# A nanobody against an ANTAR domain-containing protein

The target is an ANTAR domain-containing protein from Actinomycetota.

Target sequence: MANPGRLQRQALTAVERSIEALGRGDPVSARMAIATALDRDQTGIYVGMADAVDLAAGMLEREEPVSDEAWSHLADAVGPGPLQALVEAVRH

Starting nanobody, numbered sequentially: EVQLVESGGGQVETGGSLRLSCQASGSTLSKYTMAWFRQRPGKEREFVATILRYGGPTTYGSSVKGRFTISRDNAKSTVYLQMNSLKPEDTAVYYCYAQRYGVPSWGQGTQVTVSS

Nothing here has been measured: all structures and effects on binding are computed predictions.

## Step 1: Y54F

Y54F, in CDR2, is predicted to be very damaging. The binder's Tyr54 only grazes target Asp51, yet without its hydroxyl no reliable binding mode emerges. So faint a contact does not explain the result. The starting design remains the parent.

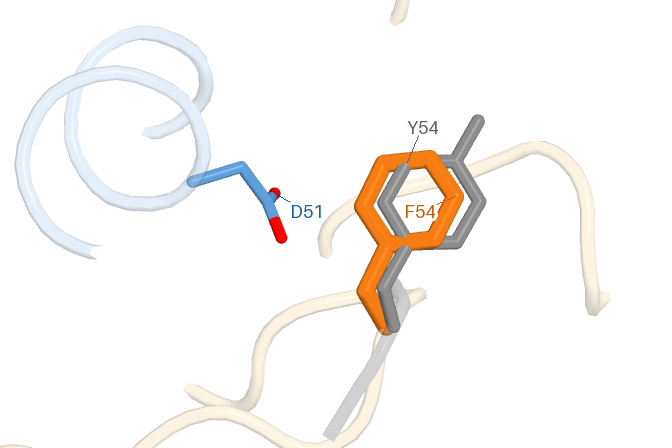
Y54F near target Asp51, with the variant overlaid on the parent's pose (old side chain gray, new orange, target residues blue). These views use one predicted model apiece and draw its polar contacts as dashes; only those that persist from model to model count as bonds in the text.

## Step 2: P57S

With P57S, also in CDR2, predicted affinity is much higher. Proline merely brushes target Arg31 and Asp54, whereas serine hydrogen-bonds to that aspartate, and the binder's Tyr54 gains a hydrogen bond to target His73. A small hydroxyl donor seems well suited to this exposed carboxylate. The variant becomes the parent.

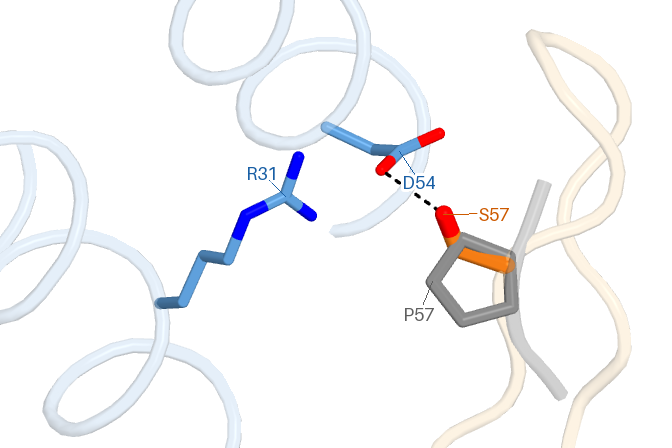
P57S beside target Arg31 and Asp54.

## Step 3: R53G

R53G is expected to reduce affinity and is dropped. Glycine preserves this CDR2 position's backbone hydrogen bond to target Asp51 but cannot replace arginine's salt bridge to it, the likely cause of the decline. Neighbouring Tyr54 also loses touch with target Asp51 and His73.

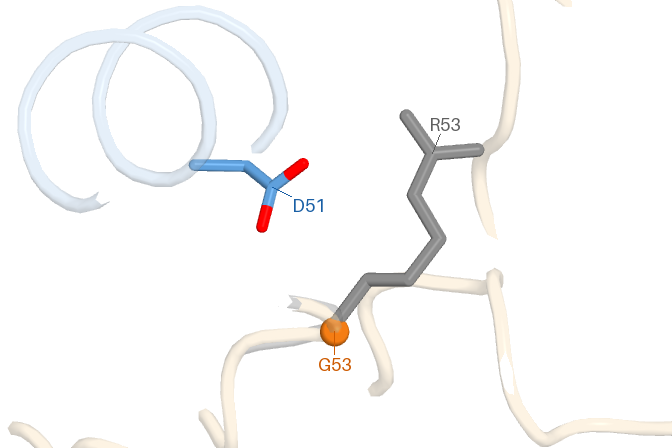
R53G opposite target Asp51.

## Step 4: A35G and Y97F

Together, A35G in CDR1 and Y97F in CDR3 have a strongly negative predicted effect. In the parent, the binder's Ala35 just reaches target Val47, while Tyr97 rests against target Gly44 and Val47 and hydrogen-bonds to the Gly44 backbone. The variant cannot be placed reliably and is discarded. The missing hydroxyl may matter, but so may glycine's flexibility.

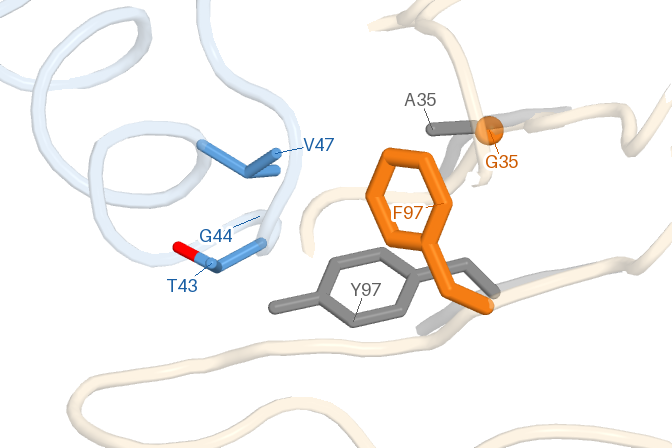
Y97F and A35G near target Thr43, Gly44 and Val47.

## Step 5: Y97I

Y97I alone is predicted to be harmful, so the parent stands. Isoleucine still touches target Gly44 but gives up the hydrogen bond and the contact with target Val47. New contacts from the binder's Ala35, Phe37 and Gln99 apparently cannot compensate for tyrosine's reach and polar tip.

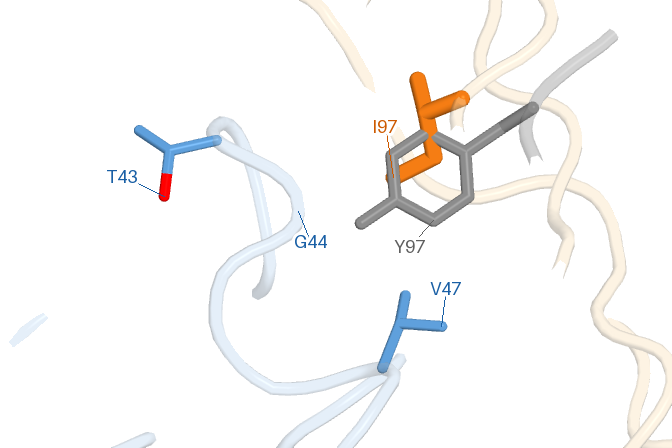
Y97I beside target Thr43, Gly44 and Val47.

## Step 6: T33K and S57H

Predicted affinity is much lower with T33K in CDR1 and S57H in CDR2, and neither is kept. Thr33 lies against target Val47 and hydrogen-bonds to target Asp51; lysine touches target Gly48 and Asp51 but forms no salt bridge. Histidine meets target Asp54 without serine's hydrogen bond. The binder's framework also loses its hold on target Asp41 and Thr43, suggesting that the larger residues disturb the overall fit.

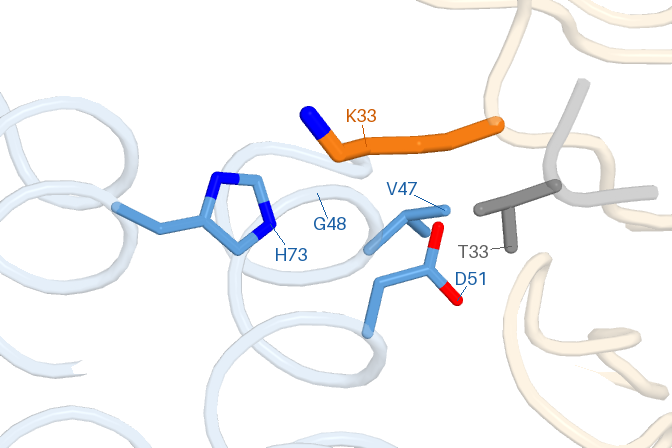
T33K among target Val47, Gly48, Asp51 and His73.

## Step 7: T33E and S57A

The pair T33E and S57A is expected to reduce affinity sharply. Glutamate replaces the hydrogen bond to target Asp51 with a nearby negative charge, while alanine lets go of target Asp54. Framework contacts with target Asp41 disappear again. Repulsion and lost hydrogen bonds could both contribute, and the parent is unchanged.

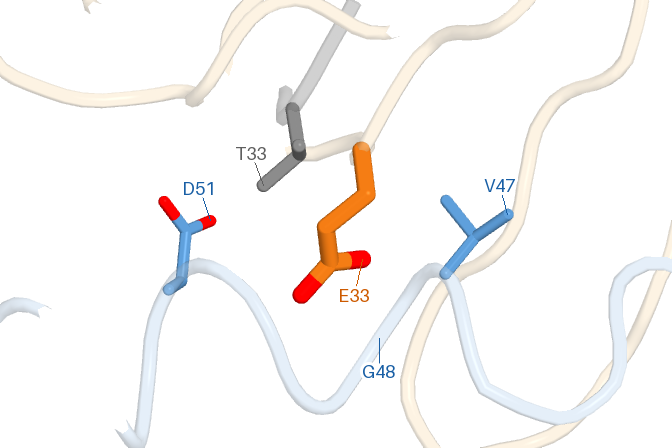
T33E near target Val47, Gly48 and Asp51.

## Step 8: T33S and Q99Y

Combining T33S with Q99Y in CDR3 is predicted to be helpful. Serine keeps the hydrogen bond to target Asp51 with less bulk, and tyrosine settles against target Gly48, which glutamine hardly reaches. Glycine leaves a helix surface open, plausibly making room for a flat ring. The gain comes despite lost hydrogen bonds from the binder's Arg53 backbone and Tyr54. Neither mutation can take sole credit, and both enter the parent.

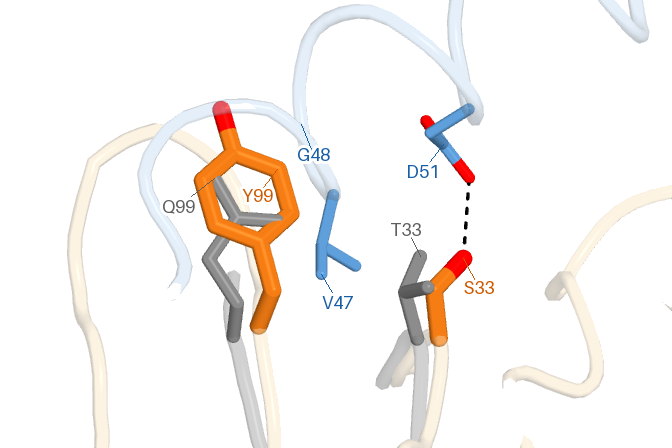
T33S and Q99Y facing target Val47, Gly48 and Asp51.

## Step 9: S33K and T59R

S33K with T59R in CDR2 is predicted to be highly damaging and is rejected. Ser33 hydrogen-bonds to target Asp51, and Thr59 nestles against target Ala35 and Leu38. With long, charged side chains at both sites, no dependable complex is modelled, possibly because of crowding.

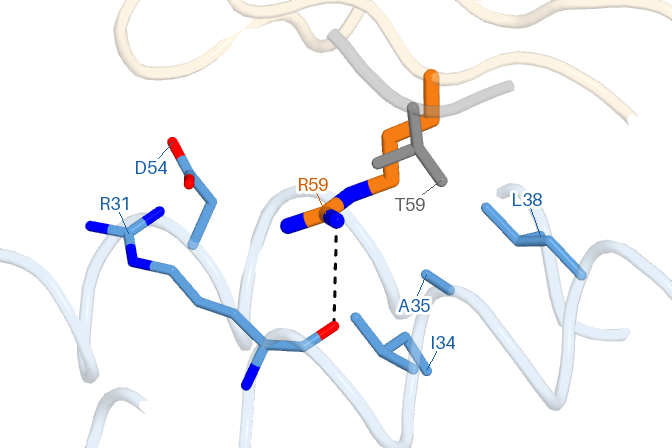
T59R near target Arg31, Ala35, Leu38 and Asp54.

## Step 10: Y54D and Y97P

The predicted effect of Y54D with Y97P is strongly negative. The new aspartate abandons tyrosine's contacts with target Asp51 and Leu55. It gains a salt bridge to target Arg31 and a backbone hydrogen bond to target Asp54, but sits close to the latter's like charge. Proline loses Tyr97's grip on target Gly44 and Val47, and the nanobody shifts position. The new salt bridge does not rescue the pair, which is dropped.

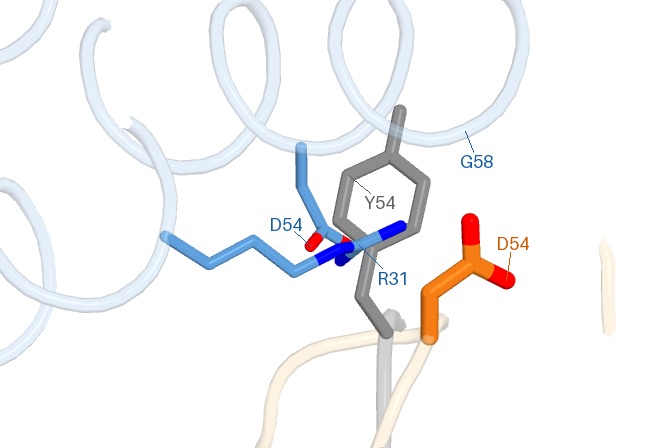
Y54D near target Arg31 and Asp54, with the parent overlaid on the new pose.

## Step 11: Y54F

In the present parent, Y54F is predicted to be harmless, though it offers no gain and is not adopted. Phenylalanine retains tyrosine's contacts with target Asp51 and Leu55 and also touches target His73. The contrast with step 1 suggests that the hydroxyl's value depends on the surrounding sequence.

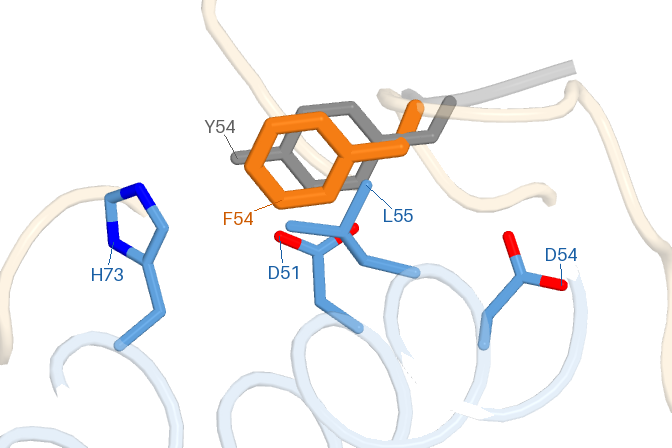
Y54F among target Asp51, Asp54, Leu55 and His73.

## Step 12: Y99N and Y101N

Y99N and Y101N, both in CDR3, leave predicted affinity about the same. Asn99 only skims target Val47 and Gly48, and Asn101 loses tyrosine's faint contact with target His73. Neither ring appears essential at this stage, although the parent keeps both.

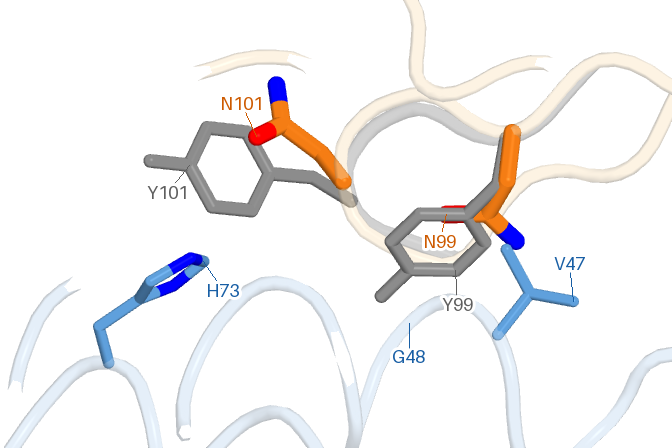
Y99N and Y101N near target Val47, Gly48 and His73.

## Step 13: L52I

L52I, in CDR2, is predicted to be tolerated. Like leucine, isoleucine lies against target Ala50, Asp51 and Asp54, so an equally large hydrophobic side chain seems to serve equally well. Leucine stays.

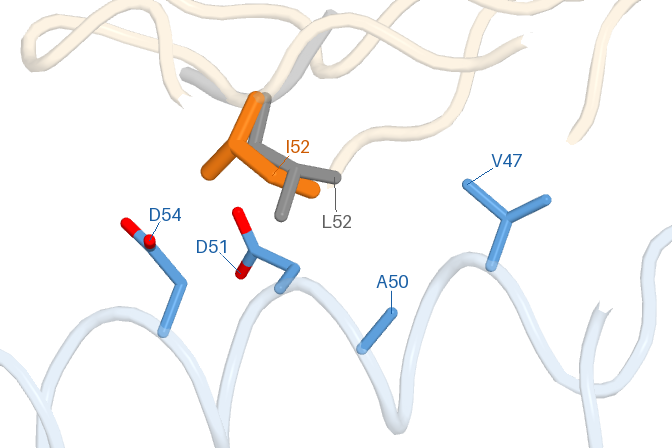
L52I against target Ala50, Asp51 and Asp54.

## Step 14: L52R

Predicted affinity is far lower with L52R, which is discarded. Arginine touches target Asp51 and Asp54 without forming a salt bridge, and it loses target Ala50. Framework contacts with target Asp41 and Thr43 also vanish. Despite its acidic neighbours, this site seems to need a nonpolar fit.

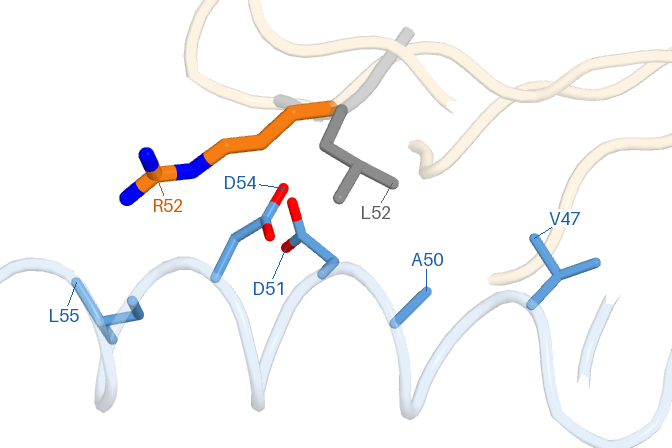
L52R near target Ala50, Asp51 and Asp54.

## Step 15: K31D and G55A

K31D in CDR1 and G55A in CDR2 are together expected to enhance affinity, and both are carried forward. Binder position 31 makes no lasting contact before or after. Ala55, unlike glycine, forms a backbone hydrogen bond to target Asp54, and the binder's Tyr54 now does likewise. Alanine may steady the loop, although an effect of the charge reversal cannot be excluded.

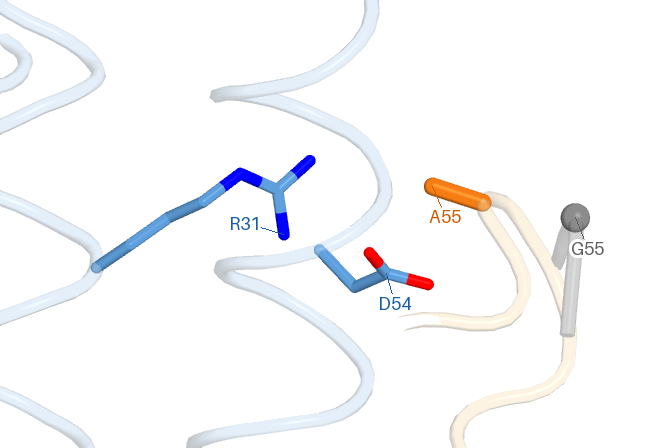
G55A near target Arg31 and Asp54.

## Step 16: S33F and Y97L

S33F plus Y97L is predicted to be very harmful, and the parent is retained. The mutations remove the hydroxyls that bond to target Asp51 and the target Gly44 backbone, and no convincing pose remains. Hydrophobic bulk seems a poor substitute, though the two effects cannot be separated.

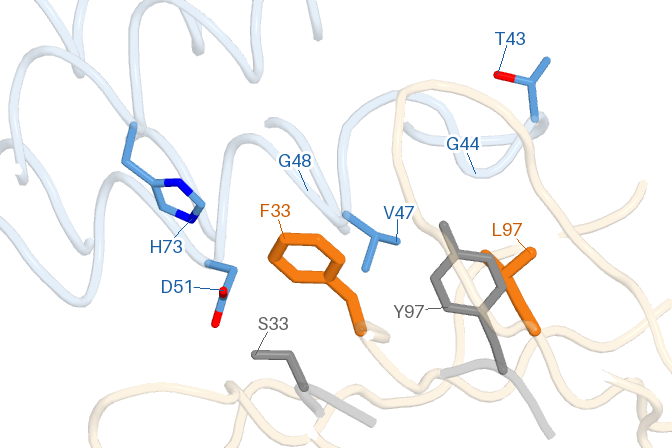
S33F and Y97L near target Gly44, Val47 and Asp51.

## Step 17: S33R and Y99V

With S33R and Y99V, predicted affinity is much lower, so both are dropped. Arginine forms a salt bridge to target Asp51 and a hydrogen bond to the target Gly48 backbone, but valine loses tyrosine's close fit against those residues. The framework releases target Asp41, and the binder's Tyr54 loses its bond to target Asp54. Attractive local contacts may come at the expense of the wider interface.

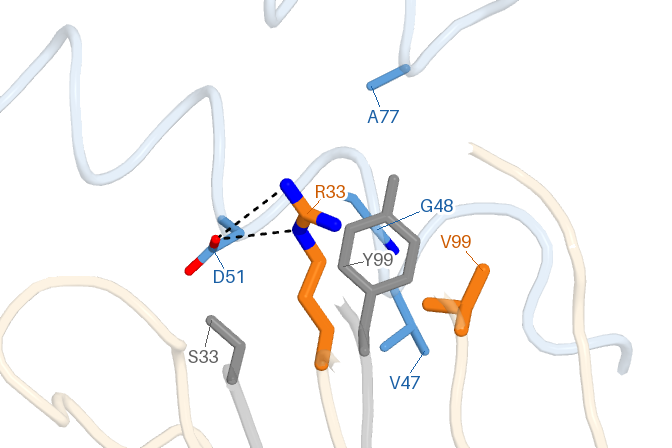
S33R and Y99V facing target Val47, Gly48 and Asp51.

## Step 18: L52V

L52V has a negative predicted effect and is not kept. Valine touches target Asp51 and Asp54 but no longer reaches target Ala50, and the backbone hydrogen bonds from binder residues 54 and 55 to target Asp54 disappear. It is probably too short to seat the loop.

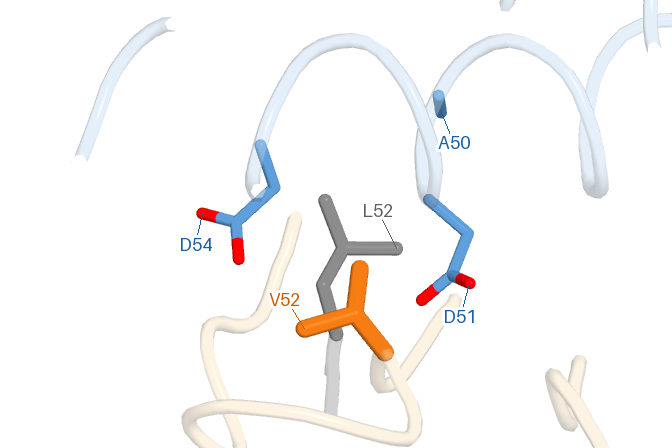
L52V near target Ala50, Asp51 and Asp54.

## Step 19: Y54F and Y99F

Y54F with Y99F is expected to reduce affinity, leaving the parent in place. Phe54 keeps target Asp51 and Leu55 but loses target Asp54, while Phe99 keeps target Gly48 but loses target Asp51. The binder's Tyr101 also parts from target His73 and Asp76. The hydroxyls may help position the loops, but their separate roles are unresolved.

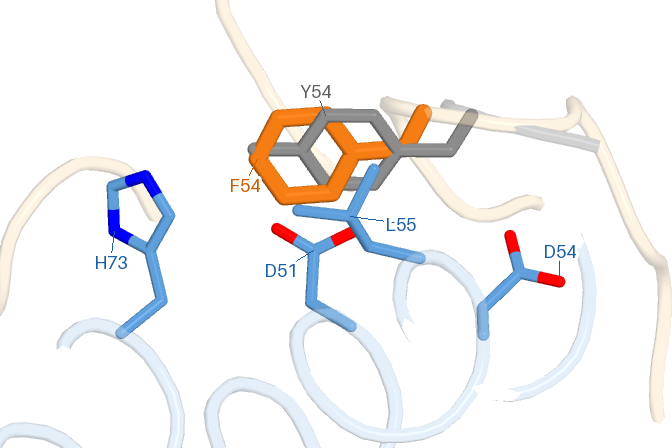
Y54F among target Asp51, Asp54, Leu55 and His73.

## What the target favors

The best design comes from step 15 and carries K31D, T33S, G55A, P57S and Q99Y. Its interface is confidently modelled, and its predicted affinity is much higher than at the start.

Final sequence: EVQLVESGGGQVETGGSLRLSCQASGSTLSDYSMAWFRQRPGKEREFVATILRYAGSTTYGSSVKGRFTISRDNAKSTVYLQMNSLKPEDTAVYYCYAYRYGVPSWGQGTQVTVSS

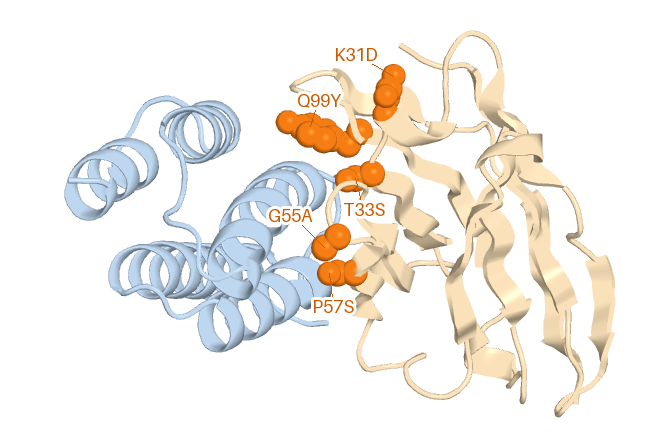
The final complex, with the target pale blue, the binder pale orange and the mutated side chains as orange spheres.

The predictions favor a binder that meets the target's helical Asp51 and Asp54 with well-placed polar groups: a small hydroxyl residue at 33 and arginine at 53 for the former, and Ser57 and the backbone of Tyr54 and Ala55 for the latter. Binder position 52 prefers leucine or isoleucine, which reach target Ala50. Position 97 favors tyrosine, spanning target Gly44 and Val47. Tyrosine is also the safer choice at 54, while 99 and 101 appear more permissive.

In the model, the binder's Phe37, Glu44, Phe47, Ser62 and Trp106 hold the target from Leu38 to Val47, and Thr59 covers target Ala35 and Leu38. Loss of the framework contacts with target Asp41 repeatedly accompanies large predicted setbacks.

The predictions argue against replacing Tyr97, removing Arg53, or shortening or charging residue 52. Bulky or charged residues at 33 also look risky, though they are only tried in pairs. Even on this acidic surface, added positive charge appears no substitute for a close fit.